The target is the syntrophin C-terminal PH domain-containing protein from Strongyloidea, possibly a single domain of it.

Target sequence: MLDIFINAYYKSVYAAVIAMQSRTFACSYEGRPSGLVLDIKQGISLYDIPTKSYVWHYRFRDLHSSADDGKVHVLLMFKDERSLNPGKLEPKDIECDEVLAVAYNIHSFLITKIVAADPDFLKQNPLL

Starting binder sequence: PSIIERVVNALERLAKYADDEKKKKEIIKELESLFDEAGLSESDKKRLIRLIKVIAEYGFFSEAFKEILLTQLKRYVSKIIEEALQ

Predicted starting complex, target first:
């Protein structure tokens, strides 16, 4: 019973993320109107609206850590081993009204990769 | 210490050294060896190592999520080892 309920909830939440393959959140970066793009295959990018160009792009595997204040700030720490400074953490401070939705969608991509690696893990060991 | 205790310790260190690729690779090799010592099937060993690599690579970017994932991973791996040791 609990596995069926968790599986149904899990499918409904993560199916939206998988089906979209990409989601963009309106945000502000360094005081500029921006879009934070979460793409299941391409990773995490920041689009600058005034210049109509991307400022940075990282793979999900480059995401070292994330934190949020539950209000408007999401801090993403990237570590890109392909960069000129491969051991250095690269902080990205993003202001977004949908902070919890951003955090949730980032974790949903993680859950998708976990299920792909071992479908039984979350069925037997629910996170909540 | 028991095999399970050594595996749990290795998983805890993997989470602790999440930002150190050298140490993560060493700990994963240690886990492979421990799984062999525990007598896990090649199928179970490969599945667990694949899962552990994904969690180590992607799962540690949020401290709250990291803690829950580590707890559940320790429980899951311990159960599989217990079954193999029966």
């Amino acid at each position: 019973m609990l596995d069926i309920f968790i599986n149904a909830y899990y499918k409904s939440v993560y199916a939206a993320v998988i089906a979209m393959q990409s989601r963009t959140f309106a945000c502000s970066y360094e005081g500029r109107p921006s879009g934070l793009v979460l793409d299941i295959k391409q990773g995490i990018s920041l689009y600058d609206i005034p210049t109509k160009s991307y400022v940075w792009h990282y793979r999900f595997r480059d995401l070292h850590s994330s934190a949020d204040d539950g209000k408007v700030h999401v801090l993403l720490m990237f570590k890109d081993e392909r960069s000129l400074n491969p051991g250095k953490l690269e902080p990205k401070d993003i202001e977004c009204d949908e902070v919890l939705a951003v955090a949730y969608n980032i974790h949903s991509f993680l859950i998708t990769k976990i299920v792909a690696a071992d479908p039984d893990f979350l069925k037997q060991n629910p996170l909540l | 210490p028991s095999i399970i205790e050594r595996v749990v310790n290795a998983l805890e260190r993997l989470a602790k050294y999440a930002d150190d690729e050298k140490k993560k690779k060493e700990i994963i090799k240690e886990l492979e060896s421990l799984f062999d010592e525990a007598g896990l099937s090649e199928s179970d060993k490969k599945r667990l190592i694949r899962l552990i690599k994904v969690i180590a690579e992607y799962g540690f970017f949020s401290e709250a999520f990291k803690e829950i994932l580590l707890t559940q991973l320790k429980r899951y791996v311990s159960k599989i080892i217990e079954e193999a040791l029966q």

Every structure and every effect on binding described here is a computational prediction, presumably a reasonable guess, and none has been measured.

## Design 1: A64F

A64F is predicted to be neutral, so the starting binder remains the current lead. Ala64, in the binder's fourth helix, has no consistent partner, whereas the phenylalanine reaches the target's His107. Meanwhile, binder Phe61 loses contact with target Ser65 and Ile106, along with its backbone hydrogen bond to Ser66. The gain and losses may simply cancel.

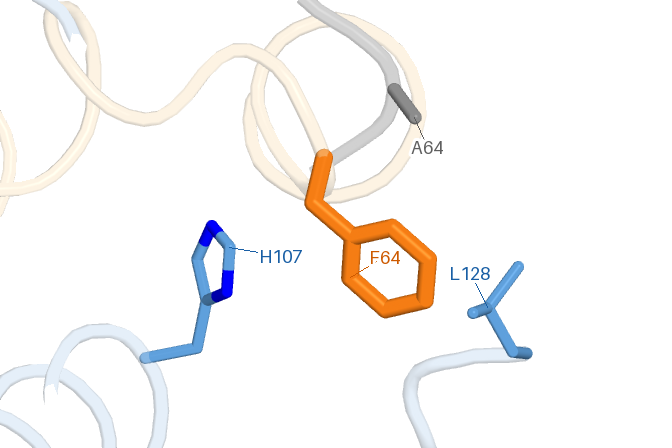
A64F near target His107 and Leu128, with the old side chain gray, the new one orange and target residues blue. The close-ups each come from a single predicted structure, whose polar contacts are dashed; only those that persist from model to model count as bonds in the text.

## Design 2: V54E

V54E makes a poorer predicted binder. Val54, in the binder's third helix, sits against target Lys113, Ile114 and Ala117, and with glutamate there the complex cannot be modelled reliably. Despite the nearby lysine, this patch is largely nonpolar, so burying a carboxylate is probably costly.

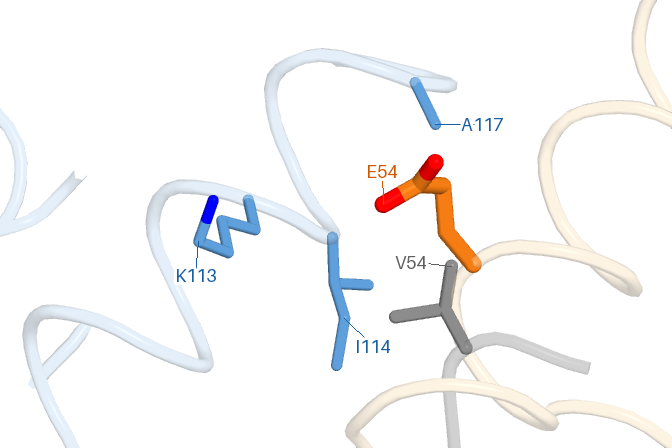
V54E with target Lys113, Ile114 and Ala117.

## Design 3: Y58D+F61H

Together, Y58D+F61H leave predicted binding about the same. Binder Tyr58 trades its packing against target Phe60, Arg61, Leu110 and Lys113 for an aspartate salt bridge to Lys113. The binder's loop residue Phe61 touches target Leu63, Ser65, Ile106, His107 and Leu110 and hydrogen-bonds to the Ser66 backbone; histidine touches only target Arg61.

Binder Glu21 also gains a salt bridge to that arginine, while binder Asp19 comes close to the like-charged target Glu81. New ion pairs may offset the lost packing, but neither swap is kept.

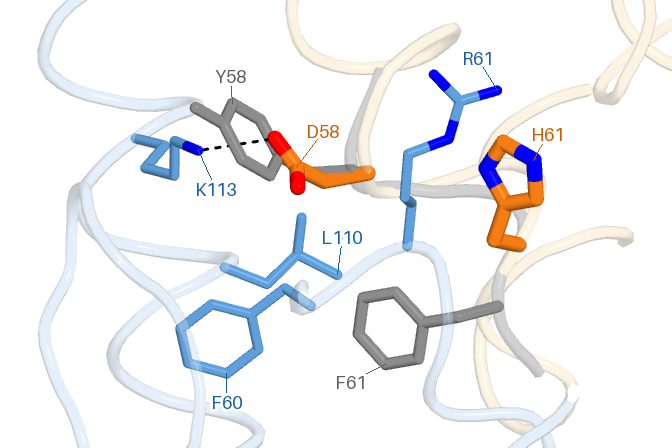
Y58D+F61H with target Phe60, Arg61, Leu110 and Lys113, the old binder superimposed on the new pose.

## Design 4: R47E

R47E is predicted to destabilize the complex severely. Arg47, in the binder's third helix, lies against target Asp118 and forms a salt bridge with it. The variant has no dependable docking position, plausibly because glutamate replaces that attraction with repulsion.

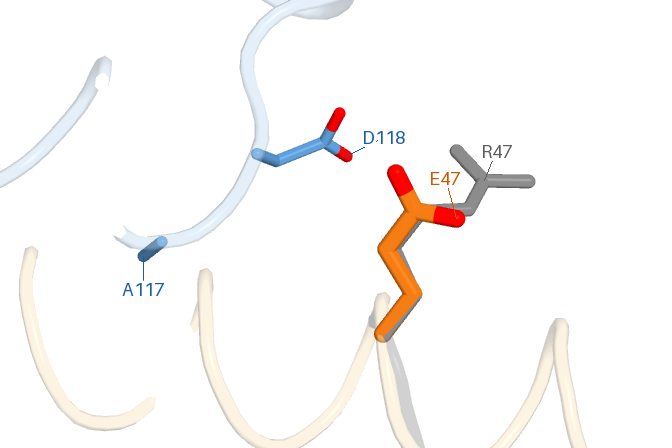
R47E near target Ala117 and Asp118, the variant superimposed on the earlier design's pose.

## Design 5: R75H+Y76D

With R75H+Y76D, the design is predicted to bind far worse, and its placement becomes uncertain. Binder Arg75 only grazes target Asn125, but its fourth-helix neighbor Tyr76 hydrogen-bonds to target Asp118 and rests against Asp118, Phe121 and Asn125. Losing the ring and bringing another acid toward Asp118 is the likelier cause, though the swaps are not separated.

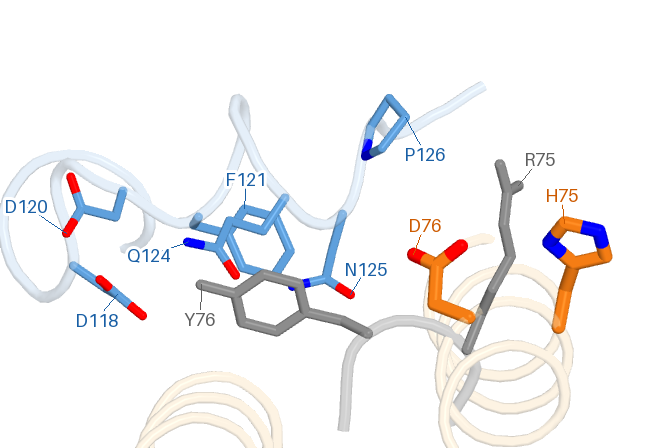
R75H+Y76D with target Asp118, Asp120, Phe121, Gln124, Asn125 and Pro126.

## Design 6: Q72S

Q72S has no appreciable predicted effect and is not kept. Gln72, in the binder's fourth helix, touches target Phe121 and Asn125, and the shorter serine retains only Phe121. The reach to Asn125 seems dispensable.

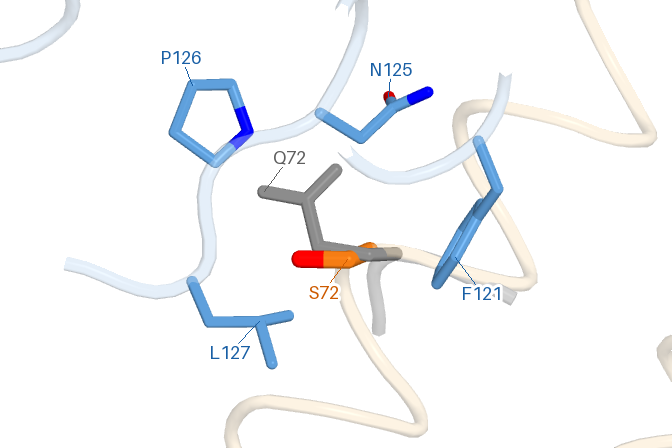
Q72S with target Phe121, Asn125, Pro126 and Leu127.

## Design 7: R75Q

By the score, R75Q is level with the current lead, which stays. Binder Arg75's glancing contact with target Asn125 disappears, and elsewhere binder Ser62 gains a hydrogen bond to target His107. The arginine's charge apparently matters little in this background.

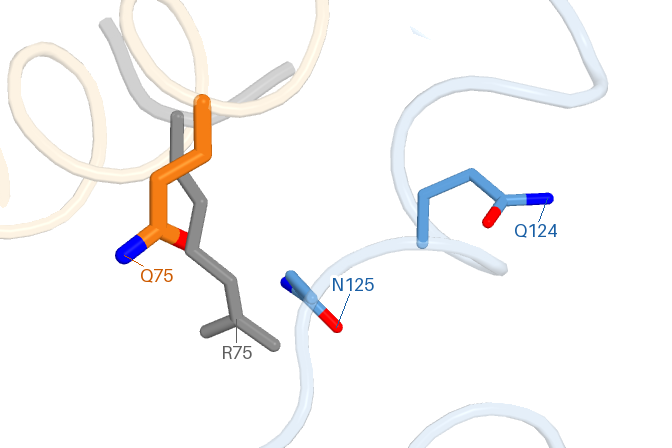
R75Q near target Gln124 and Asn125.

## Design 8: R47H

R47H is predicted to be strongly deleterious. Binder Arg47's partnership with target Asp118 gives way to a complex that cannot be placed with confidence. Histidine is shorter and mostly uncharged at neutral pH, so, taken with R47E, this suggests that avoiding repulsion is not enough and the salt bridge itself matters.

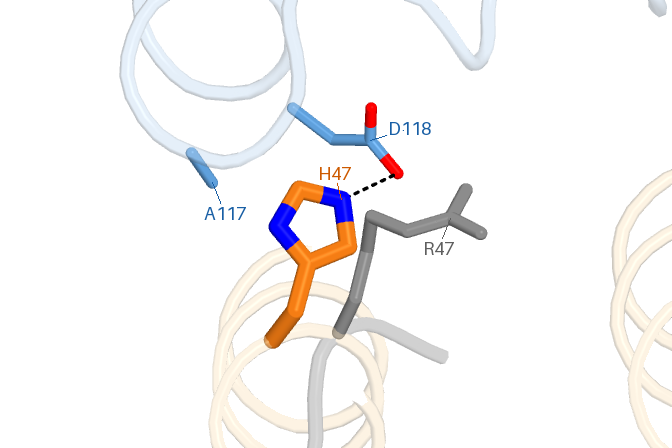
R47H near target Ala117 and Asp118.

## Design 9: L51P+R75L

The L51P+R75L design is a much poorer predicted binder, with no reliable arrangement on the target. Binder Leu51 normally contacts target Asp118 and Phe121 from within the third helix, where proline would both remove bulk and interrupt backbone hydrogen bonding. That looks more damaging than changing the peripheral binder Arg75, although neither swap is tested alone.

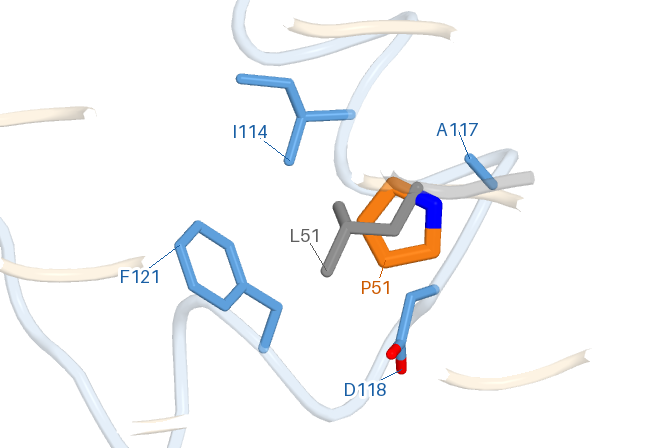
L51P with target Ile114, Ala117, Asp118 and Phe121, the variant superimposed on the earlier design's pose.

## Design 10: Q72R

Q72R is predicted to bind about as well as the current lead and is not adopted. Binder residue 72 keeps target Phe121, gives up Asn125, and now reaches Ile6 and forms a salt bridge with Asp3. Elsewhere, binder Phe61, Phe65 and Tyr76 lose touch with target Ser65, Ile111 and Asn125, respectively, which may offset the new ion pair.

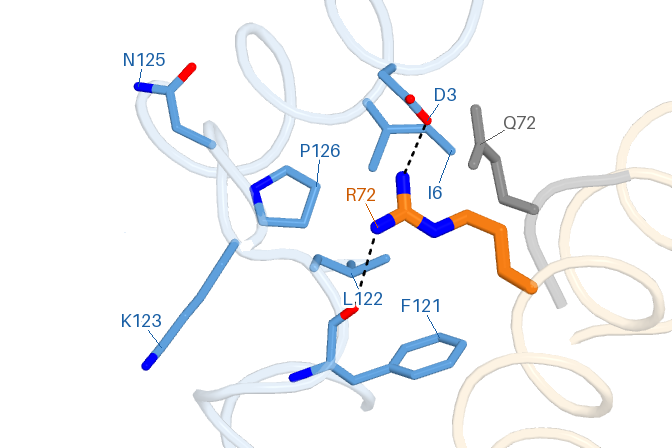
Q72R with target Asp3, Ile6, Phe121 and Asn125 among the surrounding residues.

## Design 11: V54T+E57I

V54T+E57I is predicted to stabilize the complex and becomes the current lead. In the binder's third helix, threonine, similar to valine in size and branching, keeps target Ile114 and Ala117 but loses Lys113. Ile57 still lies against target Arg61, without glutamate's salt bridge. Binder Phe61 gains contact with target Ser66, binder Tyr76 exchanges target Asn125 for Asp120, and binder Arg50 stops pressing against target Ala117.

Isoleucine may suit the nonpolar stem of the arginine, but this design cannot divide the credit between its swaps.

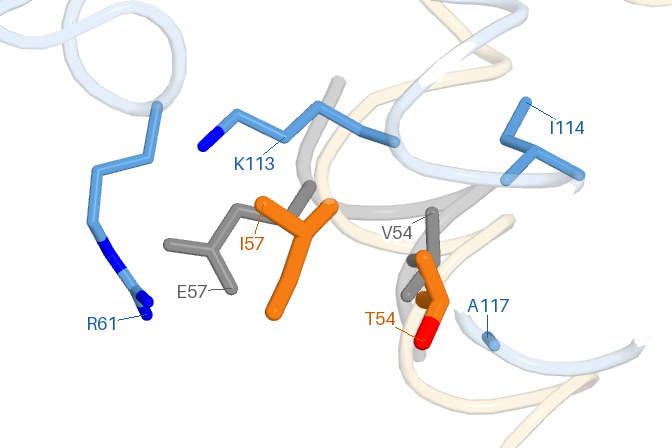
V54T+E57I with target Arg61, Lys113, Ile114 and Ala117.

## Design 12: A64F+I68L

A64F+I68L gives a better predicted binder, and both swaps are carried forward. In the current lead, binder Ala64 brushes target Leu2 and binder Ile68 rests against it. Phe64 finds no lasting partner, while Leu68 contacts both Leu2 and Ile6.

Leucine's different branching may fit this hydrophobic stretch better. A64F alone was neutral, which also points toward Leu68, but that was in another background.

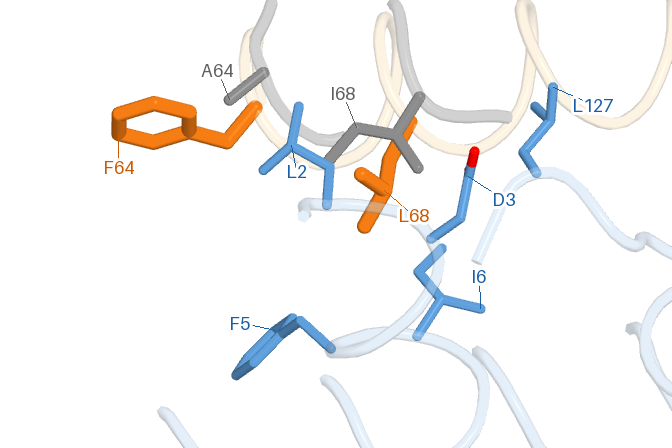
A64F+I68L with target Leu2, Asp3, Phe5, Ile6 and Leu127.

## Design 13: D19E+F60L

D19E+F60L is far inferior by the score. At binder loop position 19, glutamate preserves aspartate's hydrogen bond to target His64, adds packing against it and forms a salt bridge with target Lys79. Binder Phe60, also in a loop, only skims His64, and leucine has no regular target contact.

Other contacts shift both ways, with binder Tyr58, Phe61 and Gln72 losing target Ile114, Ser65 and Leu122, respectively. These changes do not readily explain so large a drop.

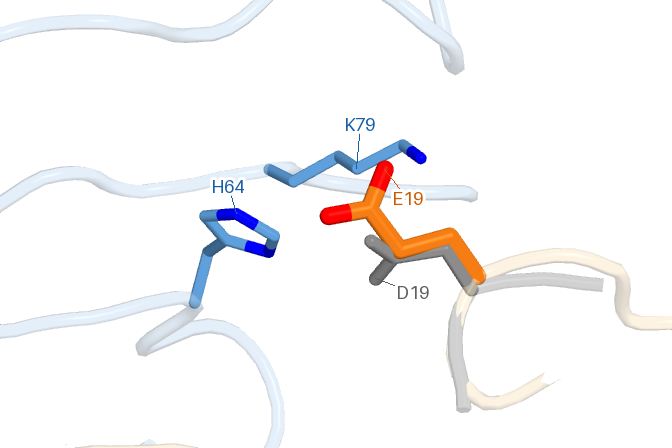
D19E with target His64 and Lys79.

## Design 14: I57E

Restoring glutamate with I57E is predicted to make binding much worse. Binder residue 57 still touches target Arg61 and recovers the salt bridge. Binder Thr54 gains target Lys113, while binder Tyr58 loses target Ile114 and binder Gln72 loses target Leu122.

This single swap shows that isoleucine is favored in the current lead. Perhaps the ion pair does not repay the cost of stripping water from its charges, though the contacts hardly account for the size of the effect.

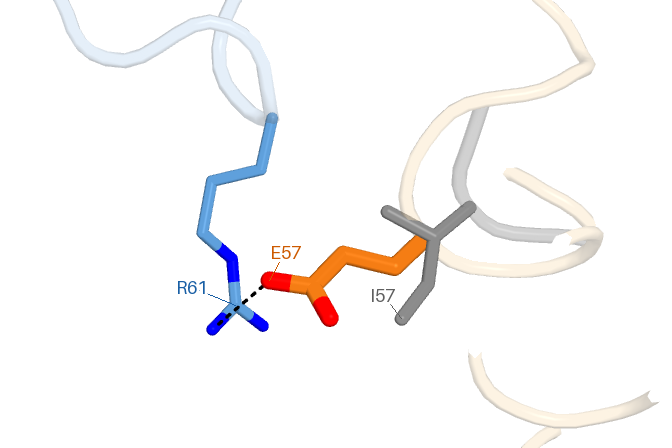
I57E beside target Arg61.

## Design 15: L51A+F61L

The pair L51A+F61L is predicted to be highly deleterious, leaving no trustworthy model of the complex. Alanine shortens binder Leu51, which meets target Asp118 and Phe121, while leucine replaces the binder Phe61 ring near target Leu63, Ser65, Ser66, Ile106, His107 and Leu110. Since alanine suits helices, lost packing is a plausible cause, but either site could be responsible.

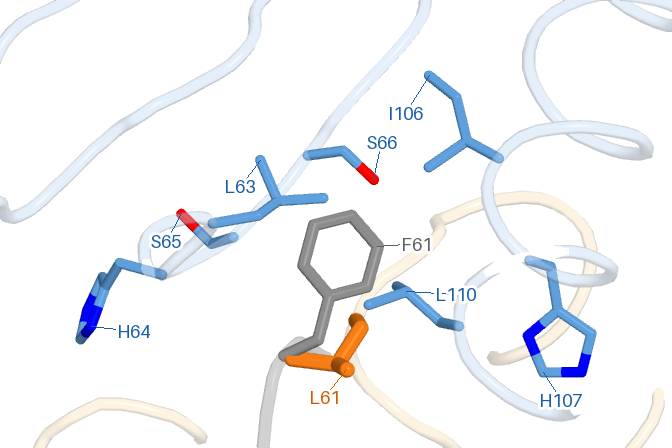
F61L with target Leu63, His64, Ser65, Ser66, Ile106, His107 and Leu110.

## Design 16: R75L+Y76S

R75L+Y76S sharply destabilizes the predicted complex, and the binder's position is again unresolved. Binder Arg75 makes only marginal contact with target Asn125 and Pro126, whereas Tyr76 hydrogen-bonds to target Asp118 and covers Asp118, Asp120 and Phe121. Serine keeps a hydroxyl but lacks the reach and the ring. Both designs that remove Tyr76 fare badly, which implicates it, though both also change position 75.

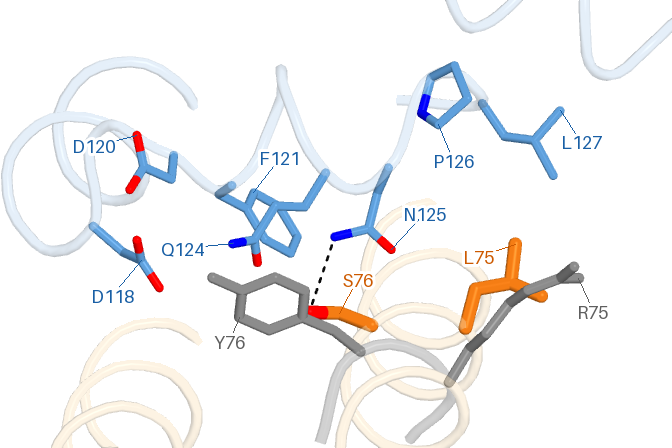
R75L+Y76S with target Asp118, Asp120, Phe121, Gln124, Asn125, Pro126 and Leu127.

## Design 17: R75K

The conservative swap R75K is predicted to be neutral, and the current lead is unchanged. Binder Arg75's light contact with target Asn125 and Pro126 becomes an equally light one with Pro126 and Leu127, as fits a tolerant position at the interface's edge.

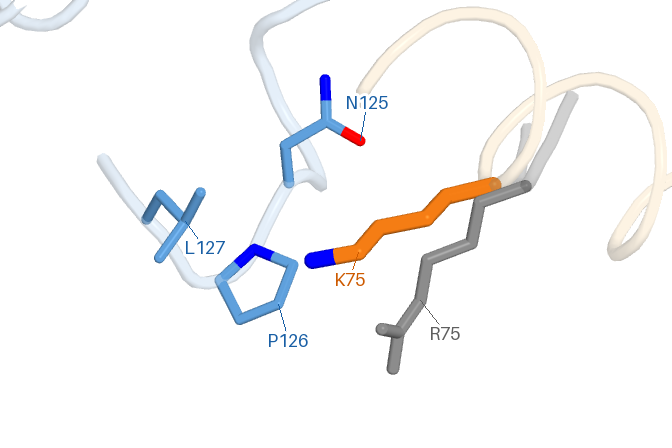
R75K with target Asn125, Pro126 and Leu127.

## Design 18: F61V

F61V is predicted to be beneficial and takes over as the current lead. In the binder's loop, valine retains target Leu63, Ser65 and Leu110, gives up Ile106 and His107, and replaces packing against Ser66 with a backbone-to-backbone hydrogen bond. Further away, binder Leu68 gains target Tyr10 and binder Arg75 forms a salt bridge with target Asp3.

The smaller side chain may let the loop settle against the target's strand. The starting binder made the same backbone bond with phenylalanine, so valine is not required for it.

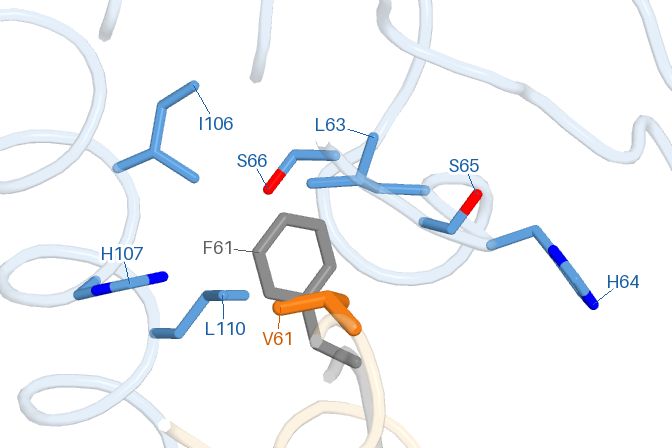
F61V with target Leu63, His64, Ser65, Ser66, Ile106, His107 and Leu110.

## What the predictions favor

The best design carries V54T+E57I+F61V+A64F+I68L. It has a confidently modelled interface and is predicted to bind far better than the starting binder.

Final binder sequence: PSIIERVVNALERLAKYADDEKKKKEIIKELESLFDEAGLSESDKKRLIRLIKTIAIYGFVSEFFKELLLTQLKRYVSKIIEEALQ

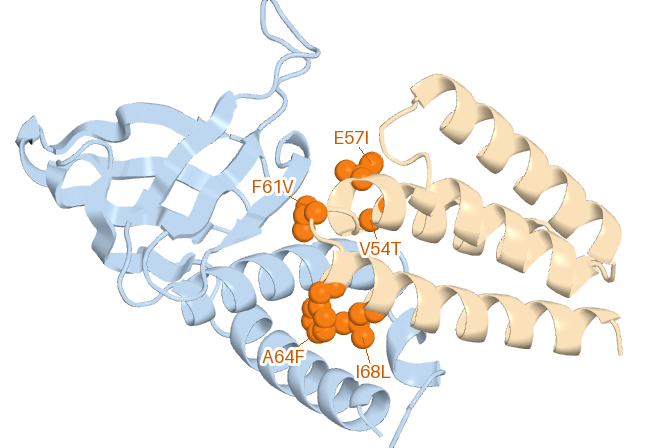
The whole final complex, with the target pale blue, the binder pale orange and side chains that differ from the start as orange spheres.

The predictions favor a binder that lays its third and fourth helices over the target's hydrophobic Leu110, Ile111, Ile114 and Phe121, with polar partners for target Asp118. Binder Arg47 has the clearest support, suggesting a need for a long, positive side chain. Tyr76 offers a ring and hydroxyl to the same aspartate and Leu51 supplies nonpolar bulk, although the evidence for both comes from paired swaps. Binder Ile55, Phe65, Leu69 and Leu73 complete the hydrophobic face but are never varied.

On the binder, position 54 accommodates a small, branched, uncharged residue, and position 57 favors isoleucine over glutamate against target Arg61. Valine suits position 61 beside the target's strand, and leucine appears to suit position 68 against target Ile6 and Tyr10. Position 72 tolerates serine or arginine, and position 75 glutamine or lysine, in the backgrounds tried.

The predictions argue against acids at binder positions 47, 54 and 57, histidine at 47, and probably proline or small residues at 51 and small residues at 76. An added salt bridge is not in itself a reason to keep a swap, since several designs gain one with no predicted benefit.